The binder covers a surface of a Streptomyces winged helix-turn-helix domain-containing protein where a helix, a proline-rich loop and a short strand come together. Arginines flank this patch, while its middle is largely nonpolar. The binder is a nanobody of 119 residues, and both chains are numbered sequentially rather than by an antibody scheme. Every structure and binding outcome here is computed, and none is measured.

Target sequence: SVGVSSTVRPPLRYGDLELDETTYSVHRAGRTVELTPTEYALLRFLVRNAGRTVPKEQLLRHVWQYEHTPPESTVVETYISYLRRKLAALGPPLITTRRGVGYGLA

Starting nanobody: QVQLQESGGGLVQAGGSLRLSCAASGTIFSDYMWGWYRQAPGKQREWVAGIDSDGEEYYADFVKGRFTISRDNAKNTVFLQMNSLKPEDTAVYYCNRWPADRPPSWGPWGKGTQVTVSS

The two are predicted to dock like this:
Amino acid sequence: SVGVSSTVRPPLRYGDLELDETTYSVHRAGRTVELTPTEYALLRFLVRNAGRTVPKEQLLRHVWQYEHTPPESTVVETYISYLRRKLAALGPPLITTRRGVGYGLA
Amino acid sequence: QVQLQESGGGLVQAGGSLRLSCAASGTIFSDYMWGWYRQAPGKQREWVAGIDSDGEEYYADFVKGRFTISRDNAKNTVFLQMNSLKPEDTAVYYCNRWPADRPPSWGPWGKGTQVTVSS
């Protein structure tokens, strides 16, 4: 068929992670990881920024669409914890923390 | 460099319990994570459990609530409490430690501690 590569988005990959941006499915080491839409969006953003530490404020803006950061919000920390737990079922930790700076995939 | 010493393994009957320990010496990380891995004969080394610098615990799905990881920062030691042991848990168990802002290291490994679960 013509245009196969132009009509099919390749999955995002980081290490043993694979994210399908058409179906929003996630695999780690070939096995499915069931994520909520917010968890998927958070993981996708970290993968797209792999190699960089992403500040909490940037995560709030891009994953939760906050134009104004709420005082004392813990939503980022909560969802990082959920994501870490689900991914850890299938392998060692991927998401790094740089205290006082943010989160990333190194 | 970090030197790792695993202990606490042994022979136990199915349904029994063991508590593994791992002491680290050498390089000290200010913000570090611990992990436990295991390797059965003829199989690849596999992830078992981890604990981060904030005390959050992480487990492979095969653990199914049977193991508990913990840490004692004053003693530079991590523990793995293993309950409801099954013959398929038979393996050499290894620990590792690495900085929280980096991916886990795949070595150097200690000698490990043998866990043998008889039916």

In the starting model, the nanobody's Tyr58 lies against the target helix. Its Met33, Trp47, Trp98 and Pro104 gather around the target's Pro92 and Pro93. Its Asp31 and Asp54 form salt bridges with target Arg99, and its Asp61 pairs with target Arg31. Each candidate is made from, and compared with, the template: the best design up to that point, initially the starting nanobody.

## Candidate 1: Y58D/W98F

Once Y58D/W98F is adopted, the binder is predicted to bind far more loosely. In the template, CDR2 Tyr58 rests against target Arg84, Arg85 and Ala88, and CDR3 Trp98 against target Pro93. The variant cannot be placed reliably. Both substitutions remove aromatic surface, but their effects cannot be separated here.

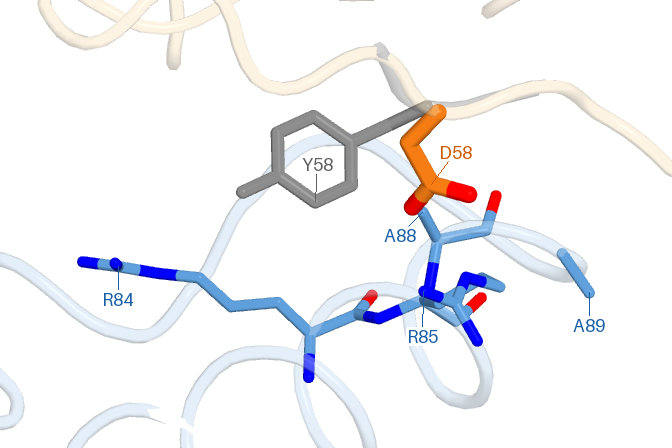
Y58D, overlaid on the template's pose near target Arg84, Arg85, Ala88 and Ala89, with the old side chain gray, the new one orange and target residues blue. Only one of the repeated predictions is pictured each time, with dashes for its possible hydrogen bonds; the text follows the consensus of the predictions, so the two can differ.

## Candidate 2: E57T

The E57T variant should bind much less tightly than the template. Glu57, in CDR2, makes no lasting contact with the target, yet threonine here leaves the docking uncertain. The contacts do not explain this result.

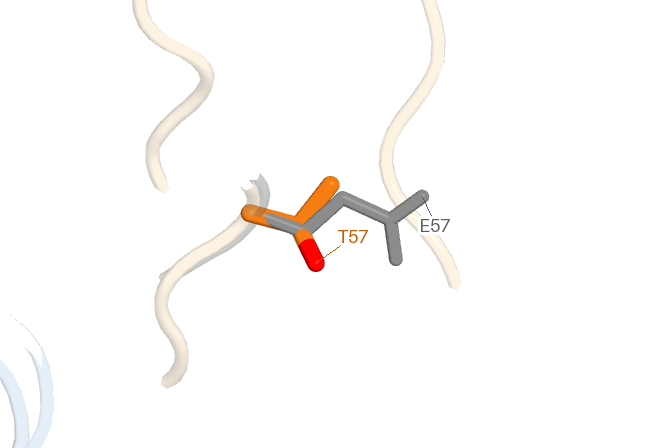
E57T, overlaid on the template's pose, with no target residue close enough to draw.

## Candidate 3: Y58G

Carrying Y58G, the binder is severely impaired in predicted binding. Glycine removes the ring that lies along target Arg84, Arg85 and Ala88, and no dependable pose emerges. Aromatic rings sit well against arginine side chains, so losing that surface is a plausible cause.

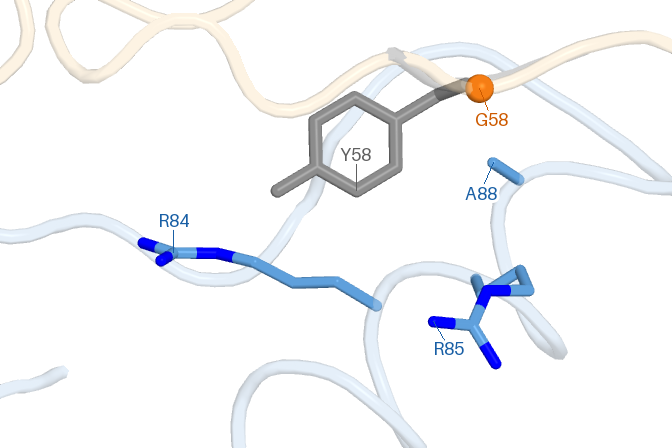
Y58G, overlaid on the template's pose beside target Arg84, Arg85 and Ala88.

## Candidate 4: Y58W

All told, the Y58W variant is expected to bind far more weakly. Tryptophan keeps an aromatic ring at the tyrosine's site on the target helix, but the complex no longer settles into a clear arrangement. The site seems to favor tyrosine's particular size and shape.

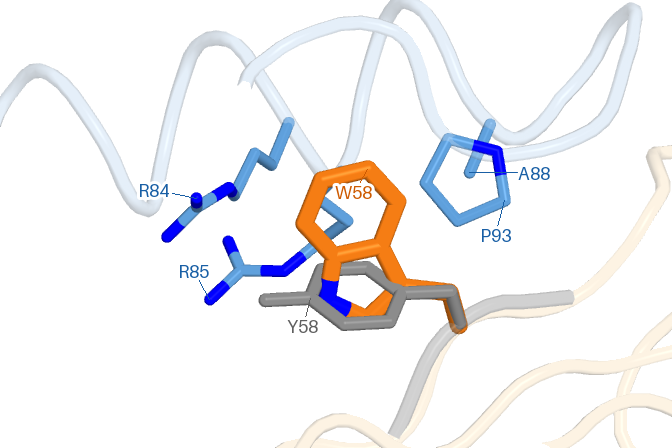
Y58W, overlaid on the template's pose near target Arg84, Arg85, Ala88 and Pro93.

## Candidate 5: P104Y

With P104Y in place, predicted binding is much looser. The binder's Pro104, in CDR3, sits against target Pro92, whereas the tyrosine variant has no trustworthy placement. Proline is compact and restricts the backbone, so tyrosine may crowd this contact or alter the loop's shape.

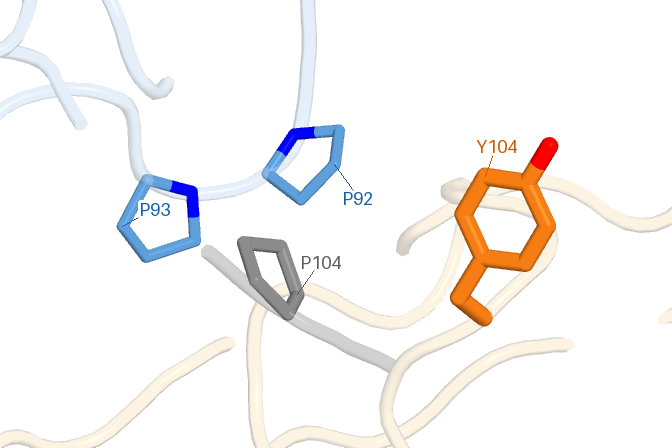
P104Y, overlaid on the template's pose beside target Pro92 and Pro93.

## Candidate 6: A100E

The A100E variant should bind more tightly than the template. In CDR3, Ala100 forms a backbone-to-backbone hydrogen bond with target Thr97. Glutamate keeps it, lies against target Thr97 and Arg99, and adds a salt bridge to that arginine, while the binder's Asp31 loses its own. The long acidic side chain appears to repay that loss by supplying packing as well as charge. This candidate becomes the template.

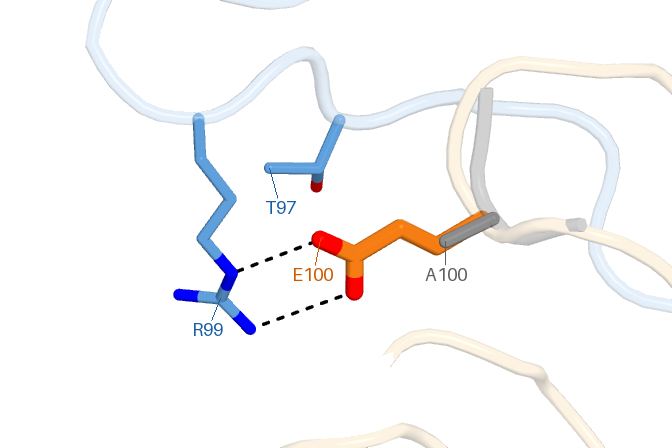
A100E, with target Thr97 and Arg99.

## Candidate 7: W34I

Carrying W34I, the binder is essentially unchanged in predicted binding. Neither tryptophan nor isoleucine at this CDR1 position steadily touches the target. Elsewhere, the binder's Asp31 regains its salt bridge to target Arg99, and its Tyr58 and Trp98 reach target Pro93 and Pro92, respectively. These additions bring no evident benefit, and the template keeps Trp34.

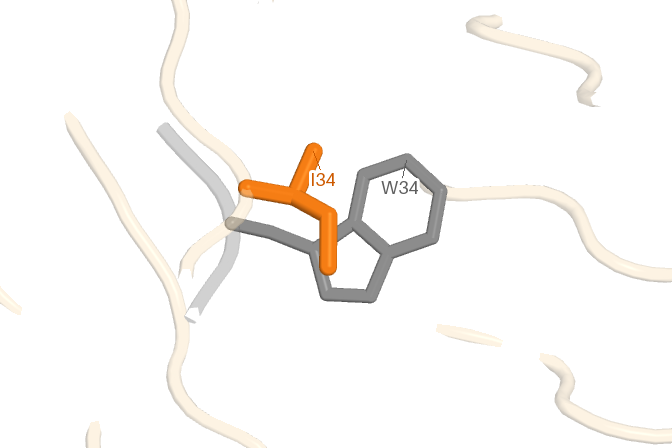
W34I, with no target residue close enough to draw.

## Candidate 8: S53D/Y58D

All told, the S53D/Y58D variant is predicted to bind far more weakly. In the current template, CDR2 Ser53 hydrogen-bonds to target Arg99, and Tyr58 still covers the target helix. Although both new aspartates would lie near arginines, the variant's position is unresolved. Complementary charge seems insufficient to replace the original contacts, though either substitution could be responsible.

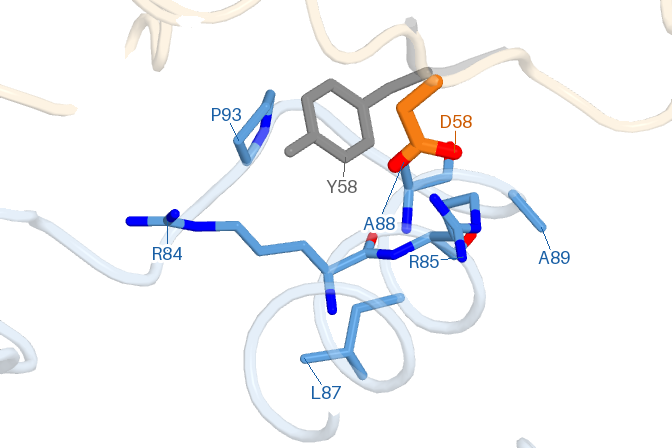
Y58D, overlaid on the template's pose near target Arg84, Arg85, Leu87, Ala88, Ala89 and Pro93.

## Candidate 9: W98F

Once W98F is adopted alone, the modelled binding becomes much looser. Phenylalanine still meets target Pro93, as tryptophan does. However, the binder's Glu56 loses a hydrogen bond to target Ser81, and its Pro104 loses contact with target Pro92. The larger indole ring may help seat the nanobody so that these other contacts can form.

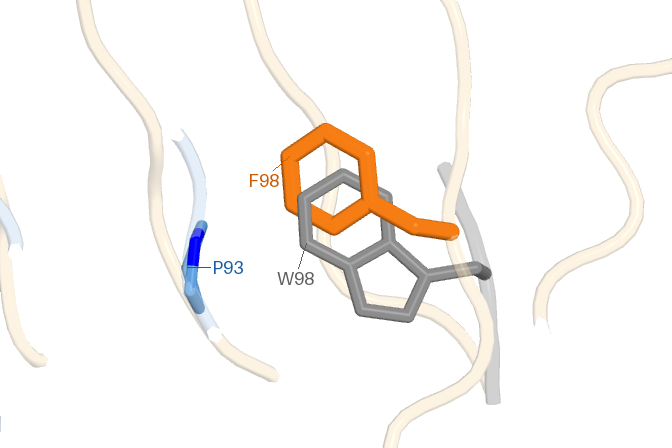
W98F, with target Pro93.

## Candidate 10: S53Y/W98M

The S53Y/W98M variant should bind far less tightly than the template. A bulky ring replaces the serine bonded to target Arg99, and a flexible chain replaces the indole against target Pro93. The resulting pose is unreliable. The loss agrees with a preference for tryptophan at binder position 98, but cannot be assigned to one substitution.

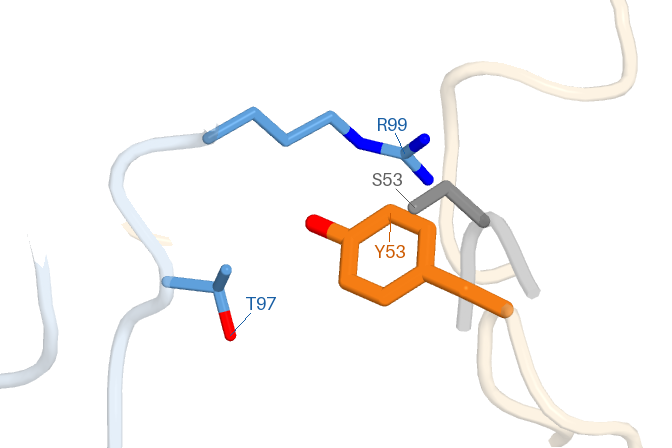
S53Y, with target Thr97 and Arg99.

## Candidate 11: S53D

Carrying S53D alone, the binder is greatly impaired in predicted binding. Aspartate could in principle turn serine's hydrogen bond with target Arg99 into a salt bridge, but no convincing complex forms. The binder's Asp54 and Glu100 already engage that arginine, perhaps leaving little room for a larger, similarly charged neighbor.

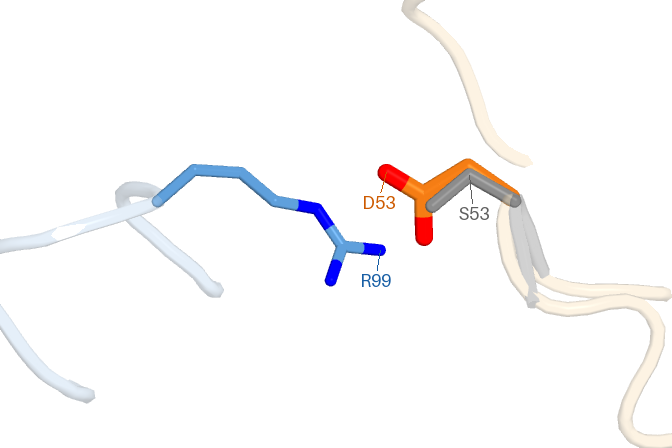
S53D, overlaid on the template's pose beside target Arg99.

## Candidate 12: D54Y/Y58W

All told, the D54Y/Y58W variant is expected to bind much more weakly. It removes the CDR2 carboxylate paired with target Arg99 and enlarges the ring against the target helix, leaving the docking in doubt. Since Y58W alone is already damaging in the starting design, this says little about Asp54 itself.

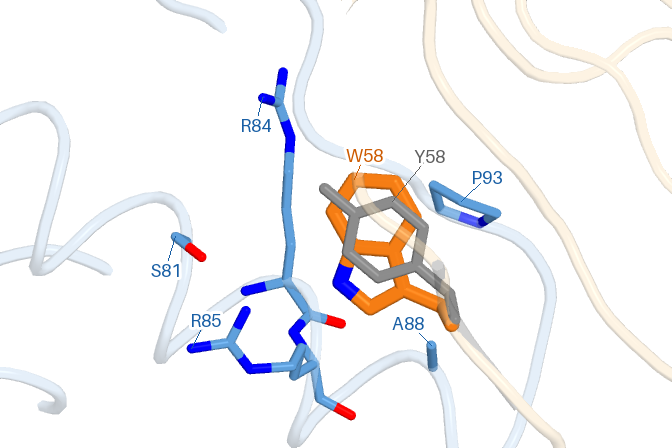
Y58W, overlaid on the template's pose near target Ser81, Arg84, Arg85, Ala88 and Pro93.

## Candidate 13: Y58G

When Y58G is introduced into the current template, predicted binding is far looser. The tyrosine's contact with target Arg84, Arg85 and Ala88 is again removed, and the binder again lacks a settled position. Glu100 apparently cannot compensate for losing the ring on the helix.

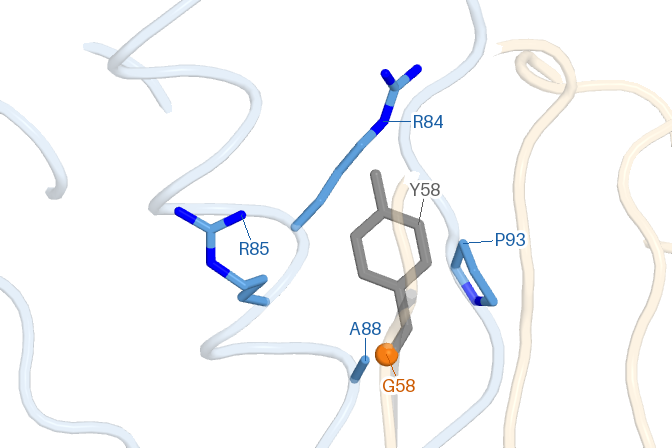
Y58G, overlaid on the template's pose near target Arg84, Arg85, Ala88 and Pro93.

## Candidate 14: S53I

The S53I variant should bind much less tightly than the template. Isoleucine has no hydroxyl to maintain serine's hydrogen bond with target Arg99, and the variant cannot be docked with any certainty. With acidic and nonpolar replacements both faring poorly alone, the position seems to call for serine's small, neutral, polar side chain.

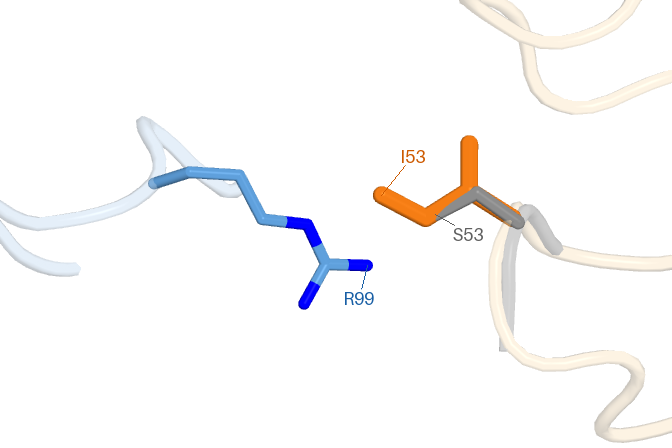
S53I, overlaid on the template's pose beside target Arg99.

## Candidate 15: S53K/Y58K

Carrying S53K/Y58K, the binder is severely impaired in predicted binding. Lysines replace the serine facing target Arg99 and the tyrosine facing target Arg84 and Arg85, and no clear binding mode remains. Charge repulsion may contribute, but uncharged replacements at both positions also fare badly, so losing the original fit may be enough.

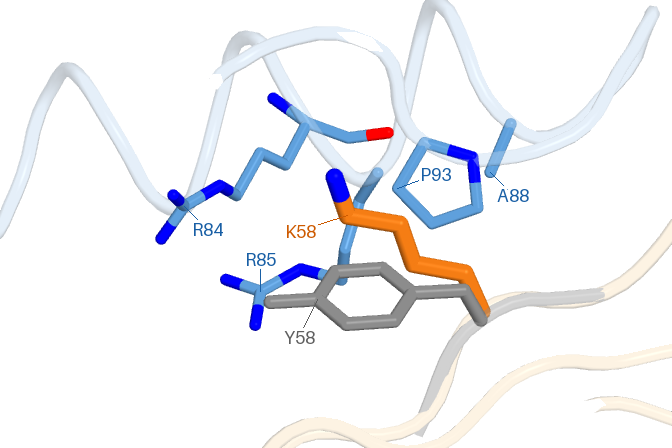
Y58K, overlaid on the template's pose near target Arg84, Arg85, Ala88 and Pro93.

## Candidate 16: M33W/Y59F

All told, the M33W/Y59F variant is predicted to bind more strongly. In CDR1, Met33 touches target Pro93, while tryptophan spans both Pro93 and Arg84, linking the target's loop and helix. In CDR2, phenylalanine only grazes target Ala88 and Ala89, as tyrosine does. The broader contact of Trp33 is a plausible source of the gain, but neither substitution is tested alone. Both are carried forward.

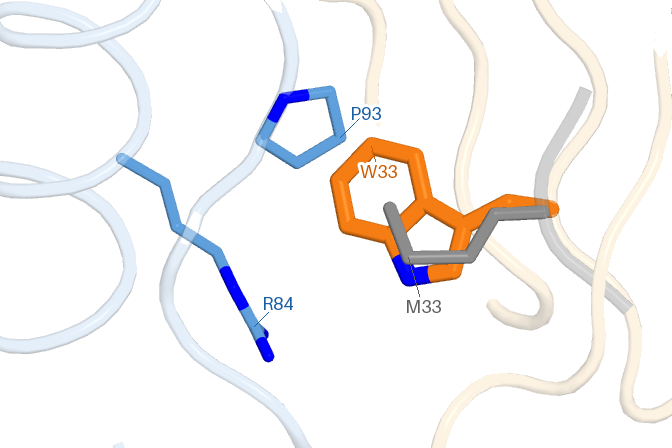
M33W, with target Arg84 and Pro93.

## The resulting design and the target's preferences

The best design overall carries M33W/Y59F/A100E. It is predicted to bind far better than the starting nanobody, and its interface is modelled with confidence.

Final nanobody: QVQLQESGGGLVQAGGSLRLSCAASGTIFSDYWWGWYRQAPGKQREWVAGIDSDGEEYFADFVKGRFTISRDNAKNTVFLQMNSLKPEDTAVYYCNRWPEDRPPSWGPWGKGTQVTVSS

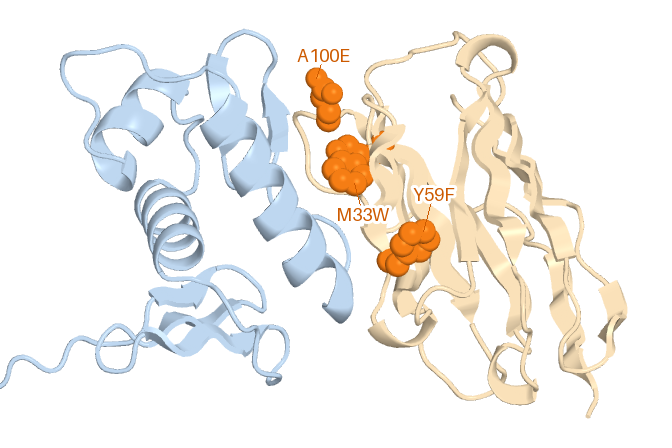
The whole final complex, with the target pale blue, the binder pale orange and the side chains that differ from the start as orange spheres.

The predictions favor aromatic cover over the target's helix and proline loop. Binder Tyr58 suits target Arg84, Arg85 and Ala88, binder Trp98 suits target Pro93, and the compact Pro104 fits against both target prolines. Trp33, accompanied by Phe59, extends this cover. Framework Trp47, never varied, lies over the same loop and hydrogen-bonds to the backbone of target Ala88 and Gly91.

Around this center, the predictions favor precisely placed polar groups. Target Arg99 is met by the binder's small Ser53 and acidic Asp54 and Glu100, while the backbones of binder Glu100 and Asp101 bond to target Thr97. At the edges, the binder's untested Glu56 engages target Ser81 and Arg85, and its untested Asp61 pairs with target Arg31.

The predictions argue against replacing the binder's Ser53 or Tyr58, even with an acid that complements the nearby arginines. They also disfavor shrinking Trp98, putting tyrosine at position 104, and exchanging Glu57 for threonine, despite that residue's lack of steady contact. What they favor is keeping these residues and extending neighboring side chains toward target surface that is within reach.